Mutations in a nanobody designed against a DUF3006 domain-containing protein

Target, a DUF3006 domain-containing protein from Tissierellia: MRGIIDRFEGNKVLLEVGKEGILIFDKELFPKNVKEGDVVEYIDGSFVVDEKETKERNQYINNLFKSLIDKEK

Starting nanobody, numbered sequentially along the chain: QVQLVESGGGLVQPGGSLRLSCAASGFTSNIYVMGWFRQDPGKEREFVAALESVGGRTAYADSVKGRFTISRDNAKNTLYLQMNNPKPEDTAVYYCARWNVYYSGGRYGAYEYWGQGTQVTVSS

Predicted structure:
């Protein structure tokens, strides 16, 4: 299972899985330094950061920003 | 079900200030880019400012840098545009837009949503 960290609420992590699906997990299942926007994968009872997919998400956002600033819309 | 509603438009004097609001409802994901756009009568819609939900990165059109500030209140699900020192050329209908970013089928995409707009008129 792979998802994007949407936000933190107390000791809970809200994880976006697929299109607008939100799942809630205890924060202890995640690495200590995870942040919003990190892509994580559930492996062997806990989550690990998928660095490759996190980088690809960041690149997508950068391209989206550039398209908006281009002011042709 | 999802909705963006702009408010706070009206008449403002040059050198004054005005704050626009964009209330978002029905969205479940907090992974987005949101922005303000404006349209003069008879012209194409132009970019004003944008904000990325993750990290809070902002961008501005050159014409508004130093005068307008985009911000948000996550508790209220509301995006703001603070318009300081407005000029007559800032007169336009201002639109709020949101891109909800998702991952599906091995790639990233975004759903695009627009509000109905709010009129800002800067007296000359």
């Amino acid at each position: 299972m792979r998802g994007i960290i949407d936000r933190f609420e107390g000791n809970k992590v809200l994880l976006e899985v697929g299109k607008e699906g939100i799942l809630i997990f205890d924060k202890e299942l995640f690495p200590k330094n995870v942040k919003e926007g990190d892509v994580v994968e559930y492996i062997d009872g806990s989550f690990v950061v998928d660095e490759k997919e996190t980088k690809e998400r960041n690149q997508y956002i950068n391209n989206l920003f550039k398209s908006l600033i281009d002011k042709e819309k | 079900q999802v909705q963006l509603v702009e408010s706070g438009g009206g008449l403002v004097q040059p050198g004054g200030s005005l704050r626009l609001s964009c209330a978002a409802s029905g969205f479940t994901s907090n992974i987005y880019v949101m922005g303000w756009f404006r349209q003069d009568p008879g012209k194409e819609r132009e970019f004003v400012a944008a904000l990325e939900s993750v990290g809070g990165r902002t961008a501005y059109a050159d014409s508004v840098k130093g005068r307008f500030t985009i911000s948000r209140d996550n508790a209220k699900n509301t995006l703001y545009l603070q318009m300081n020192n407005p000029k007559p050329e800032d007169t336009a209908v201002y639109y709020c837009a949101r891109w909800n970013v998702y991952y599906s089928g091995g790639r990233y995409g975004a759903y695009e949503y627009w509000g109905q707009g709010t009129q800002v008129t800067v007296s000359s």

All structures and binding effects here are computed estimates that await experimental confirmation.

1. V101R+Y102H, placed in the starting design (the initial template), left predicted binding about where it was. In CDR3, H102 added a hydrogen bond to target E16, whereas Y102 had only rested against target K19. However, R101 lacked the valine's contact with target I61, and binder Y108 lost several contacts. Gains and losses may have cancelled.

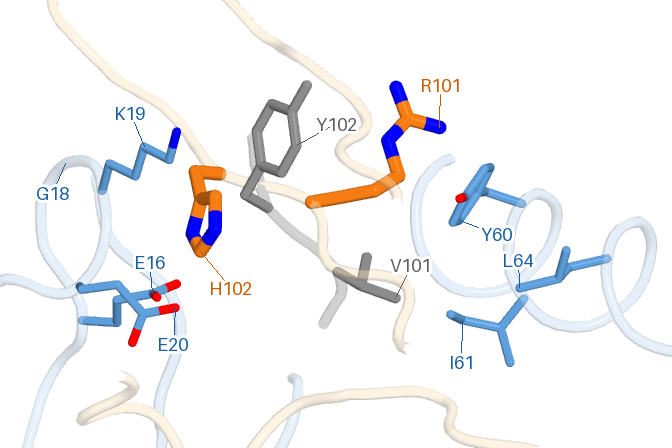
V101R+Y102H near target E16, K19 and Y60, with old side chains gray, new ones orange and target residues blue. In every panel, a dashed line is a polar contact in that particular model; the discussion ignores those that don't recur across predictions.

2. For I31V+E52D, computed binding stayed roughly level. Both side chains became shorter. V31 in CDR1 remained against target D6 and added a backbone hydrogen bond to it, while D52 in CDR2 kept target F65 but no longer reached I61.

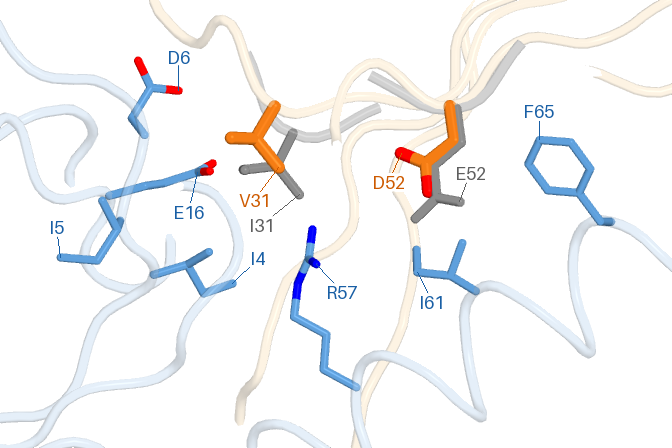
I31V+E52D near target D6, I61 and F65.

3. As far as predicted binding went, V54Y+R57G was detrimental. In CDR2, Y54 kept the contact with target E36 and added a hydrogen bond to the D6 backbone. Glycine, however, gave up binder R57's hydrogen bond to target N62 and most of its contact with F65, which may have outweighed that gain.

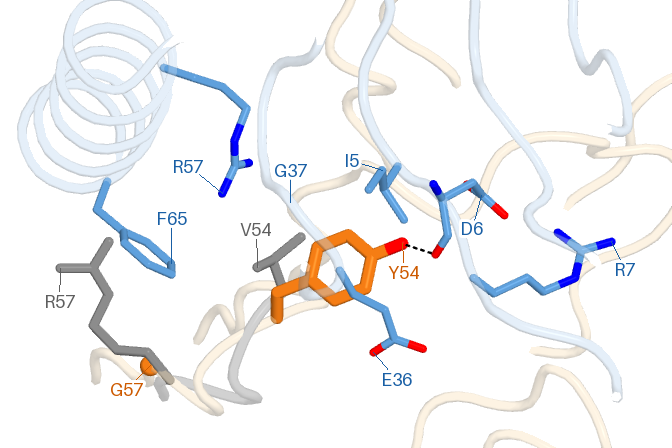
V54Y+R57G near target D6, E36 and F65.

4. T28H+S29H was a predicted setback. In CDR1, T28 had hydrogen-bonded to the target E20 backbone, and S29 to target D6 and E16. H28 instead made a backbone bond to target R7, and H29 merely lay against E16 and I22. The rings seemed to satisfy this acidic patch less well than the hydroxyls.

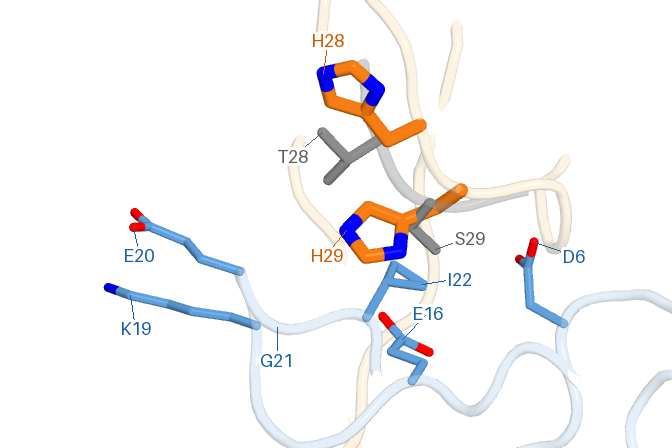
T28H+S29H near target D6, E16, E20 and I22.

5. Binding was modelled for R57W+W99L, which weakened it. W57 still covered target F65 but lacked the arginine's hydrogen bond to N62. In CDR3, L99 met target L64 and L68 as tryptophan had, though with less surface to offer. Either difference could have contributed.

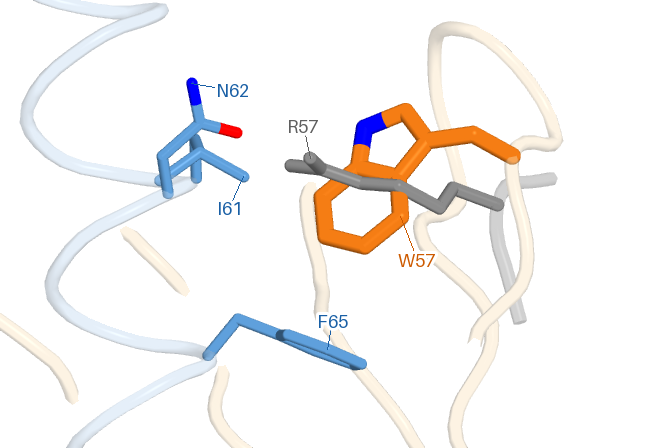
R57W near target N62 and F65.

6. I31E+L51I tended to worsen computed binding. I31 had rested on target D6. E31 formed a salt bridge with target R57 and a backbone bond to D6, but also brought its negative charge close to that aspartate, making repulsion a plausible cause. Binder position 51 only grazed target F65 with either residue.

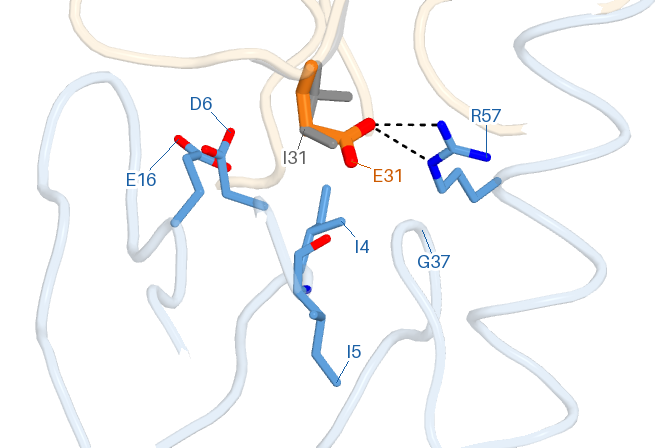
I31E near target I4, D6 and R57.

7. S29R+W99Y, placed in the template, shifted predicted binding strongly in the favorable direction. S29 had hydrogen-bonded to target D6 and E16. R29 formed a salt bridge with E16, lay along E20 and I22, and hydrogen-bonded to the backbone of V17, G18, K19 and G21. Such a loop suits arginine, whose charged tip donates hydrogen bonds in several directions. Y99 retained target L64 and L68. The contacts pointed to R29, although the mutations were not tested separately. This design became the template.

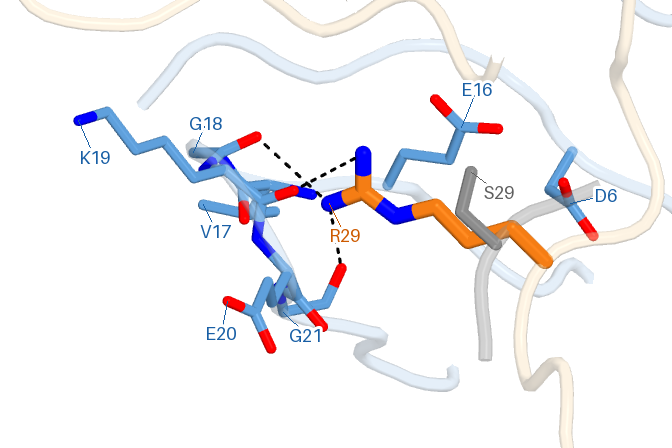
S29R near target E16 and the V17 to G21 segment.

8. With T58A+Y108R, computed binding fell sharply. In CDR3, Y108 had hydrogen-bonded to target E53 and lain across E56, R57 and Y60. R108 formed salt bridges with E53 and E56 but lost the hydrogen bond to the E53 backbone and the contact with target R57, suggesting that ring fit mattered more here than charge pairing. Binder position 58 remained peripheral.

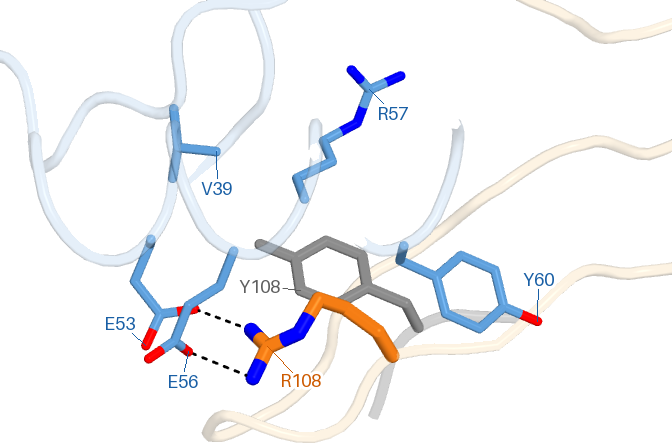
Y108R near target E53, E56, R57 and Y60.

9. In terms of predicted binding, R29S+Y103S was detrimental. Serine at 29 regained its bonds to target D6 and E16 but surrendered the salt bridge and the backbone network. In CDR3, S103 made no lasting contact, whereas Y103 had touched and hydrogen-bonded to target R2. Both losses may have counted.

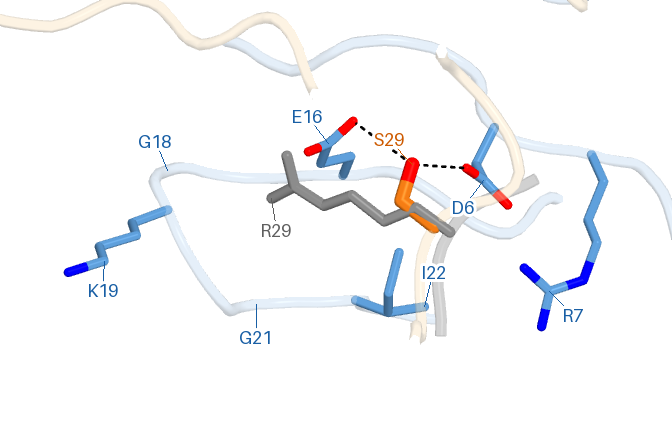
R29S near target D6, E16, G18, K19 and G21.

10. Y102I+Y103S was likely a setback for modelled binding. The binder's tyrosines had engaged target K19 and R2, respectively, and neither replacement stayed in contact. Binder R29 also lost its bonds to the target G18 and K19 backbone, so these CDR3 rings may have helped seat CDR1.

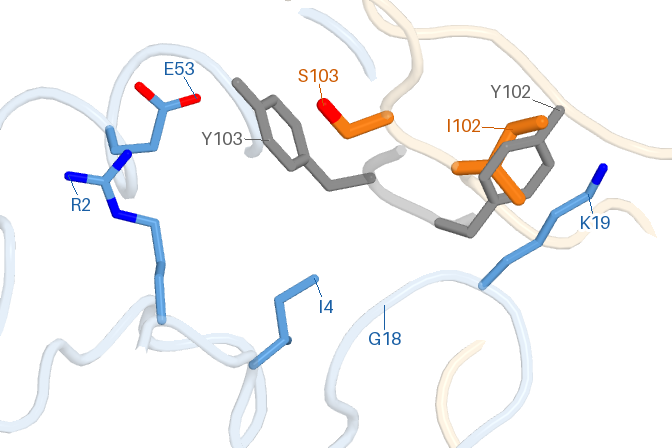
Y102I+Y103S near target R2 and K19.

11. T28A+Y99I was evaluated and hurt predicted binding. A28 preserved the backbone hydrogen bond to target R7, which needs no particular side chain. I99 reached target L64 but not L68, and binder V33 also lost L64. Poorer coverage of these leucines was the more evident explanation.

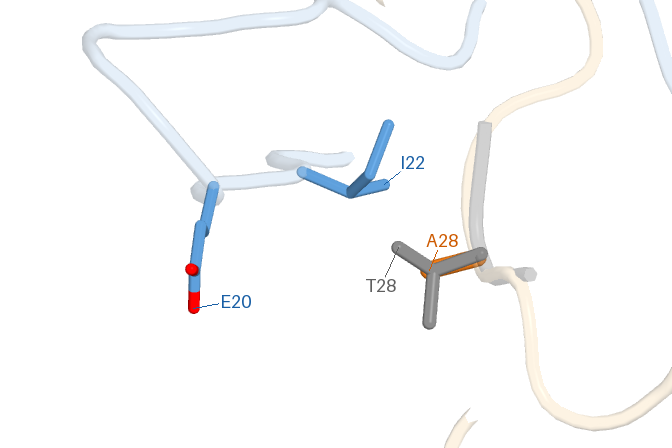
T28A near target E20 and I22.

12. I31V+Y111F tended to reduce computed binding. V31 only brushed the target, where I31 had touched D6 and E36. In CDR3, F111 stayed against target K19 and E20 but lacked the tyrosine's hydrogen bond to E20. I31V had been tolerated in trial 2, though with another partner and template, so the cause remained unresolved.

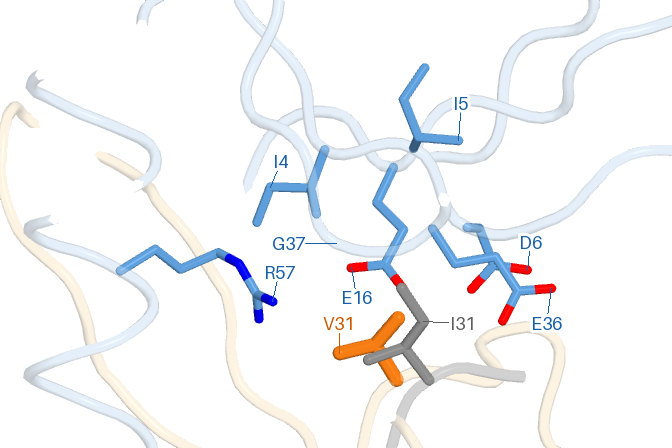
I31V near target D6 and E36.

13. Y108H+Y111L, introduced into the template, shifted predicted binding favorably. H108 kept the tyrosine's hydrogen bonds to target E53 and its contacts with E56, R57 and Y60, and also settled against E53. A smaller polar ring may fit this helix more closely. L111 retained target K19 and E20 without the hydrogen bond to E20, which was thus apparently dispensable. Neither mutation was tested alone, and both passed into the new template.

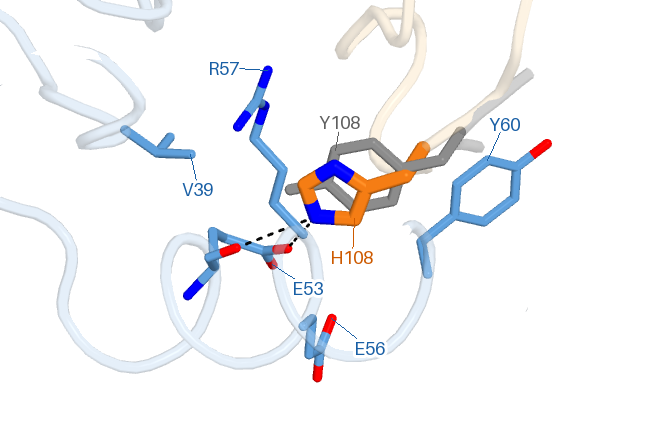
Y108H near target E53, E56, R57 and Y60.

14. For Y99R+A110W, computed binding dropped steeply. R99 still touched target L64 and L68, but placed a charge against hydrophobic side chains. In CDR3, W110 added contact with L64 but lost the alanine's backbone hydrogen bond to target Y60, and binder H108 loosened from target E53. Misplaced charge, crowding or both could have been responsible.

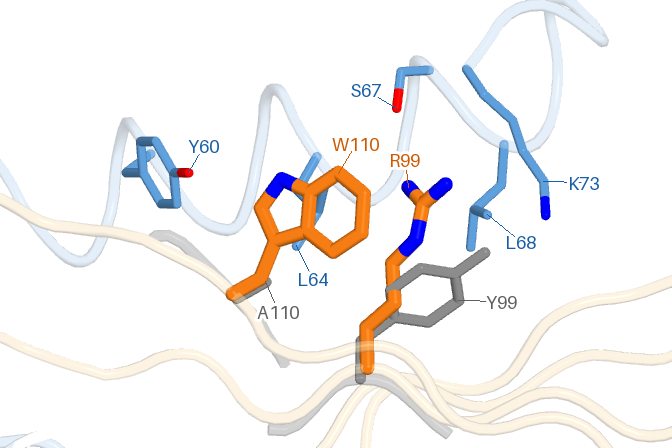
Y99R+A110W near target Y60, L64 and L68.

15. For predicted binding, A59Q+L111F was highly detrimental. A59 in CDR2 had fitted against target F65 and I69, whereas the longer, polar Q59 kept only I69. F111 kept target K19 but lost E20. Both sites may prefer the smaller residue, though these modest changes did not fully explain the size of the drop.

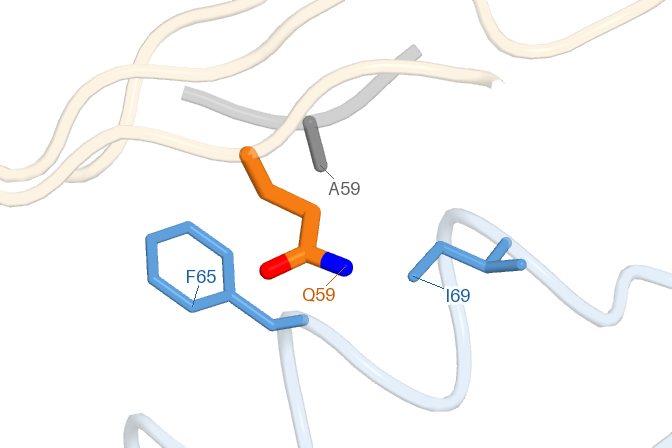
A59Q near target F65 and I69.

16. R29E+Y103R was a large predicted setback. E29 lost the arginine's whole network and scarcely met target E16, which now shared its charge. R103 exchanged the tyrosine's contacts with target R2 and I4 for salt bridges to E53 and E56. The binder shifted on the target and CDR1 lost its backbone bonds to D6 and R7, consistent with the loss of an anchor.

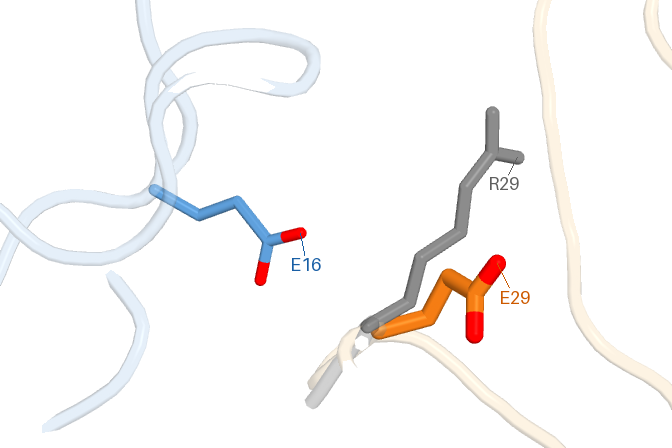
R29E near target E16, with the old binder laid onto the new pose.

17. Binding was computed for I31M+E52I, which neither clearly helped nor hurt. M31 kept target D6 and E36 and reached G37 and R57, but lost the backbone bond to D6. I52 added target I61 to the existing F65 contact. The extra packing brought no evident net benefit.

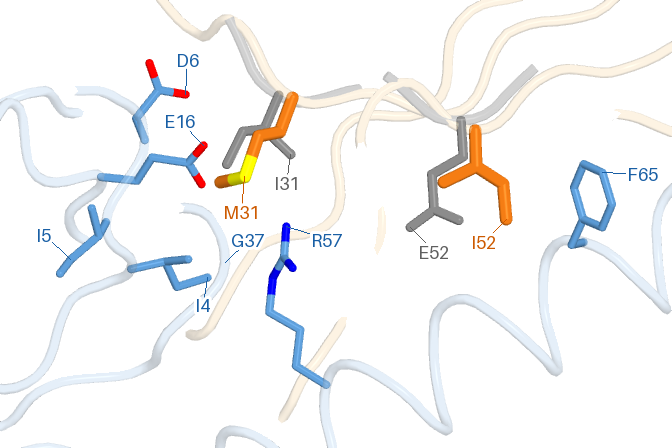
I31M+E52I near target D6, G37, R57 and F65.

18. L51P+S104A tended to worsen predicted binding. A104 in CDR3 touched target G18 as serine had. L51 had hardly contacted the target, yet with P51, binder R57 lost target N62 and F65, and binder A59 lost F65. Proline may have distorted the backbone supporting CDR2.

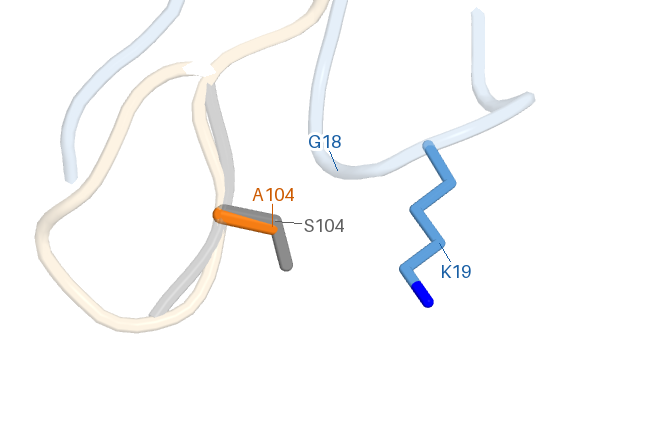
S104A near target G18 and K19.

The best design was the template from trial 13, carrying S29R+W99Y+Y108H+Y111L. Its interface was modelled with confidence, and its predicted binding was far better than that of the starting design.

Final nanobody: QVQLVESGGGLVQPGGSLRLSCAASGFTRNIYVMGWFRQDPGKEREFVAALESVGGRTAYADSVKGRFTISRDNAKNTLYLQMNNPKPEDTAVYYCARYNVYYSGGRHGALEYWGQGTQVTVSS

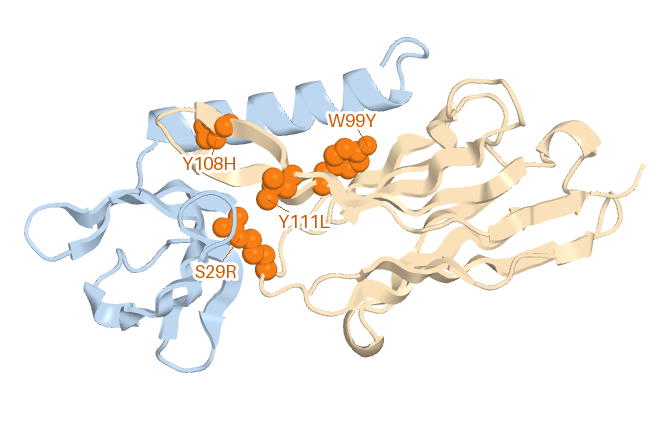
The final complex, with the target pale blue, the binder pale orange and side chains that differ from the start as orange spheres.

Although mutations were always paired, the predictions favored a consistent pattern. At the target's E16 to I22 segment, they favored arginine at binder position 29 to pair with E16 and bond to the loop backbone, with tyrosines at 102 and 103 and leucine at 111 nearby. Along target E53 to Y60, they favored a hydrogen-bonding ring at 108 and a small residue at 110. The hydrophobic face formed by target L64, F65, L68 and I69 was best covered by binder V33, F37, F47 and A50, an aromatic residue at 99, alanine at 59 and an arginine at 57 that also reached target N62. Binder position 52 tolerated several side chains, as did 31 when they were hydrophobic.

The predictions disfavored designs with acidic residues at binder positions 29 or 31 near target E16 and D6, arginine at 99, bulk at 59 or 110, or proline at 51. New salt bridges did not rescue designs that gave up close ring packing or backbone hydrogen bonds.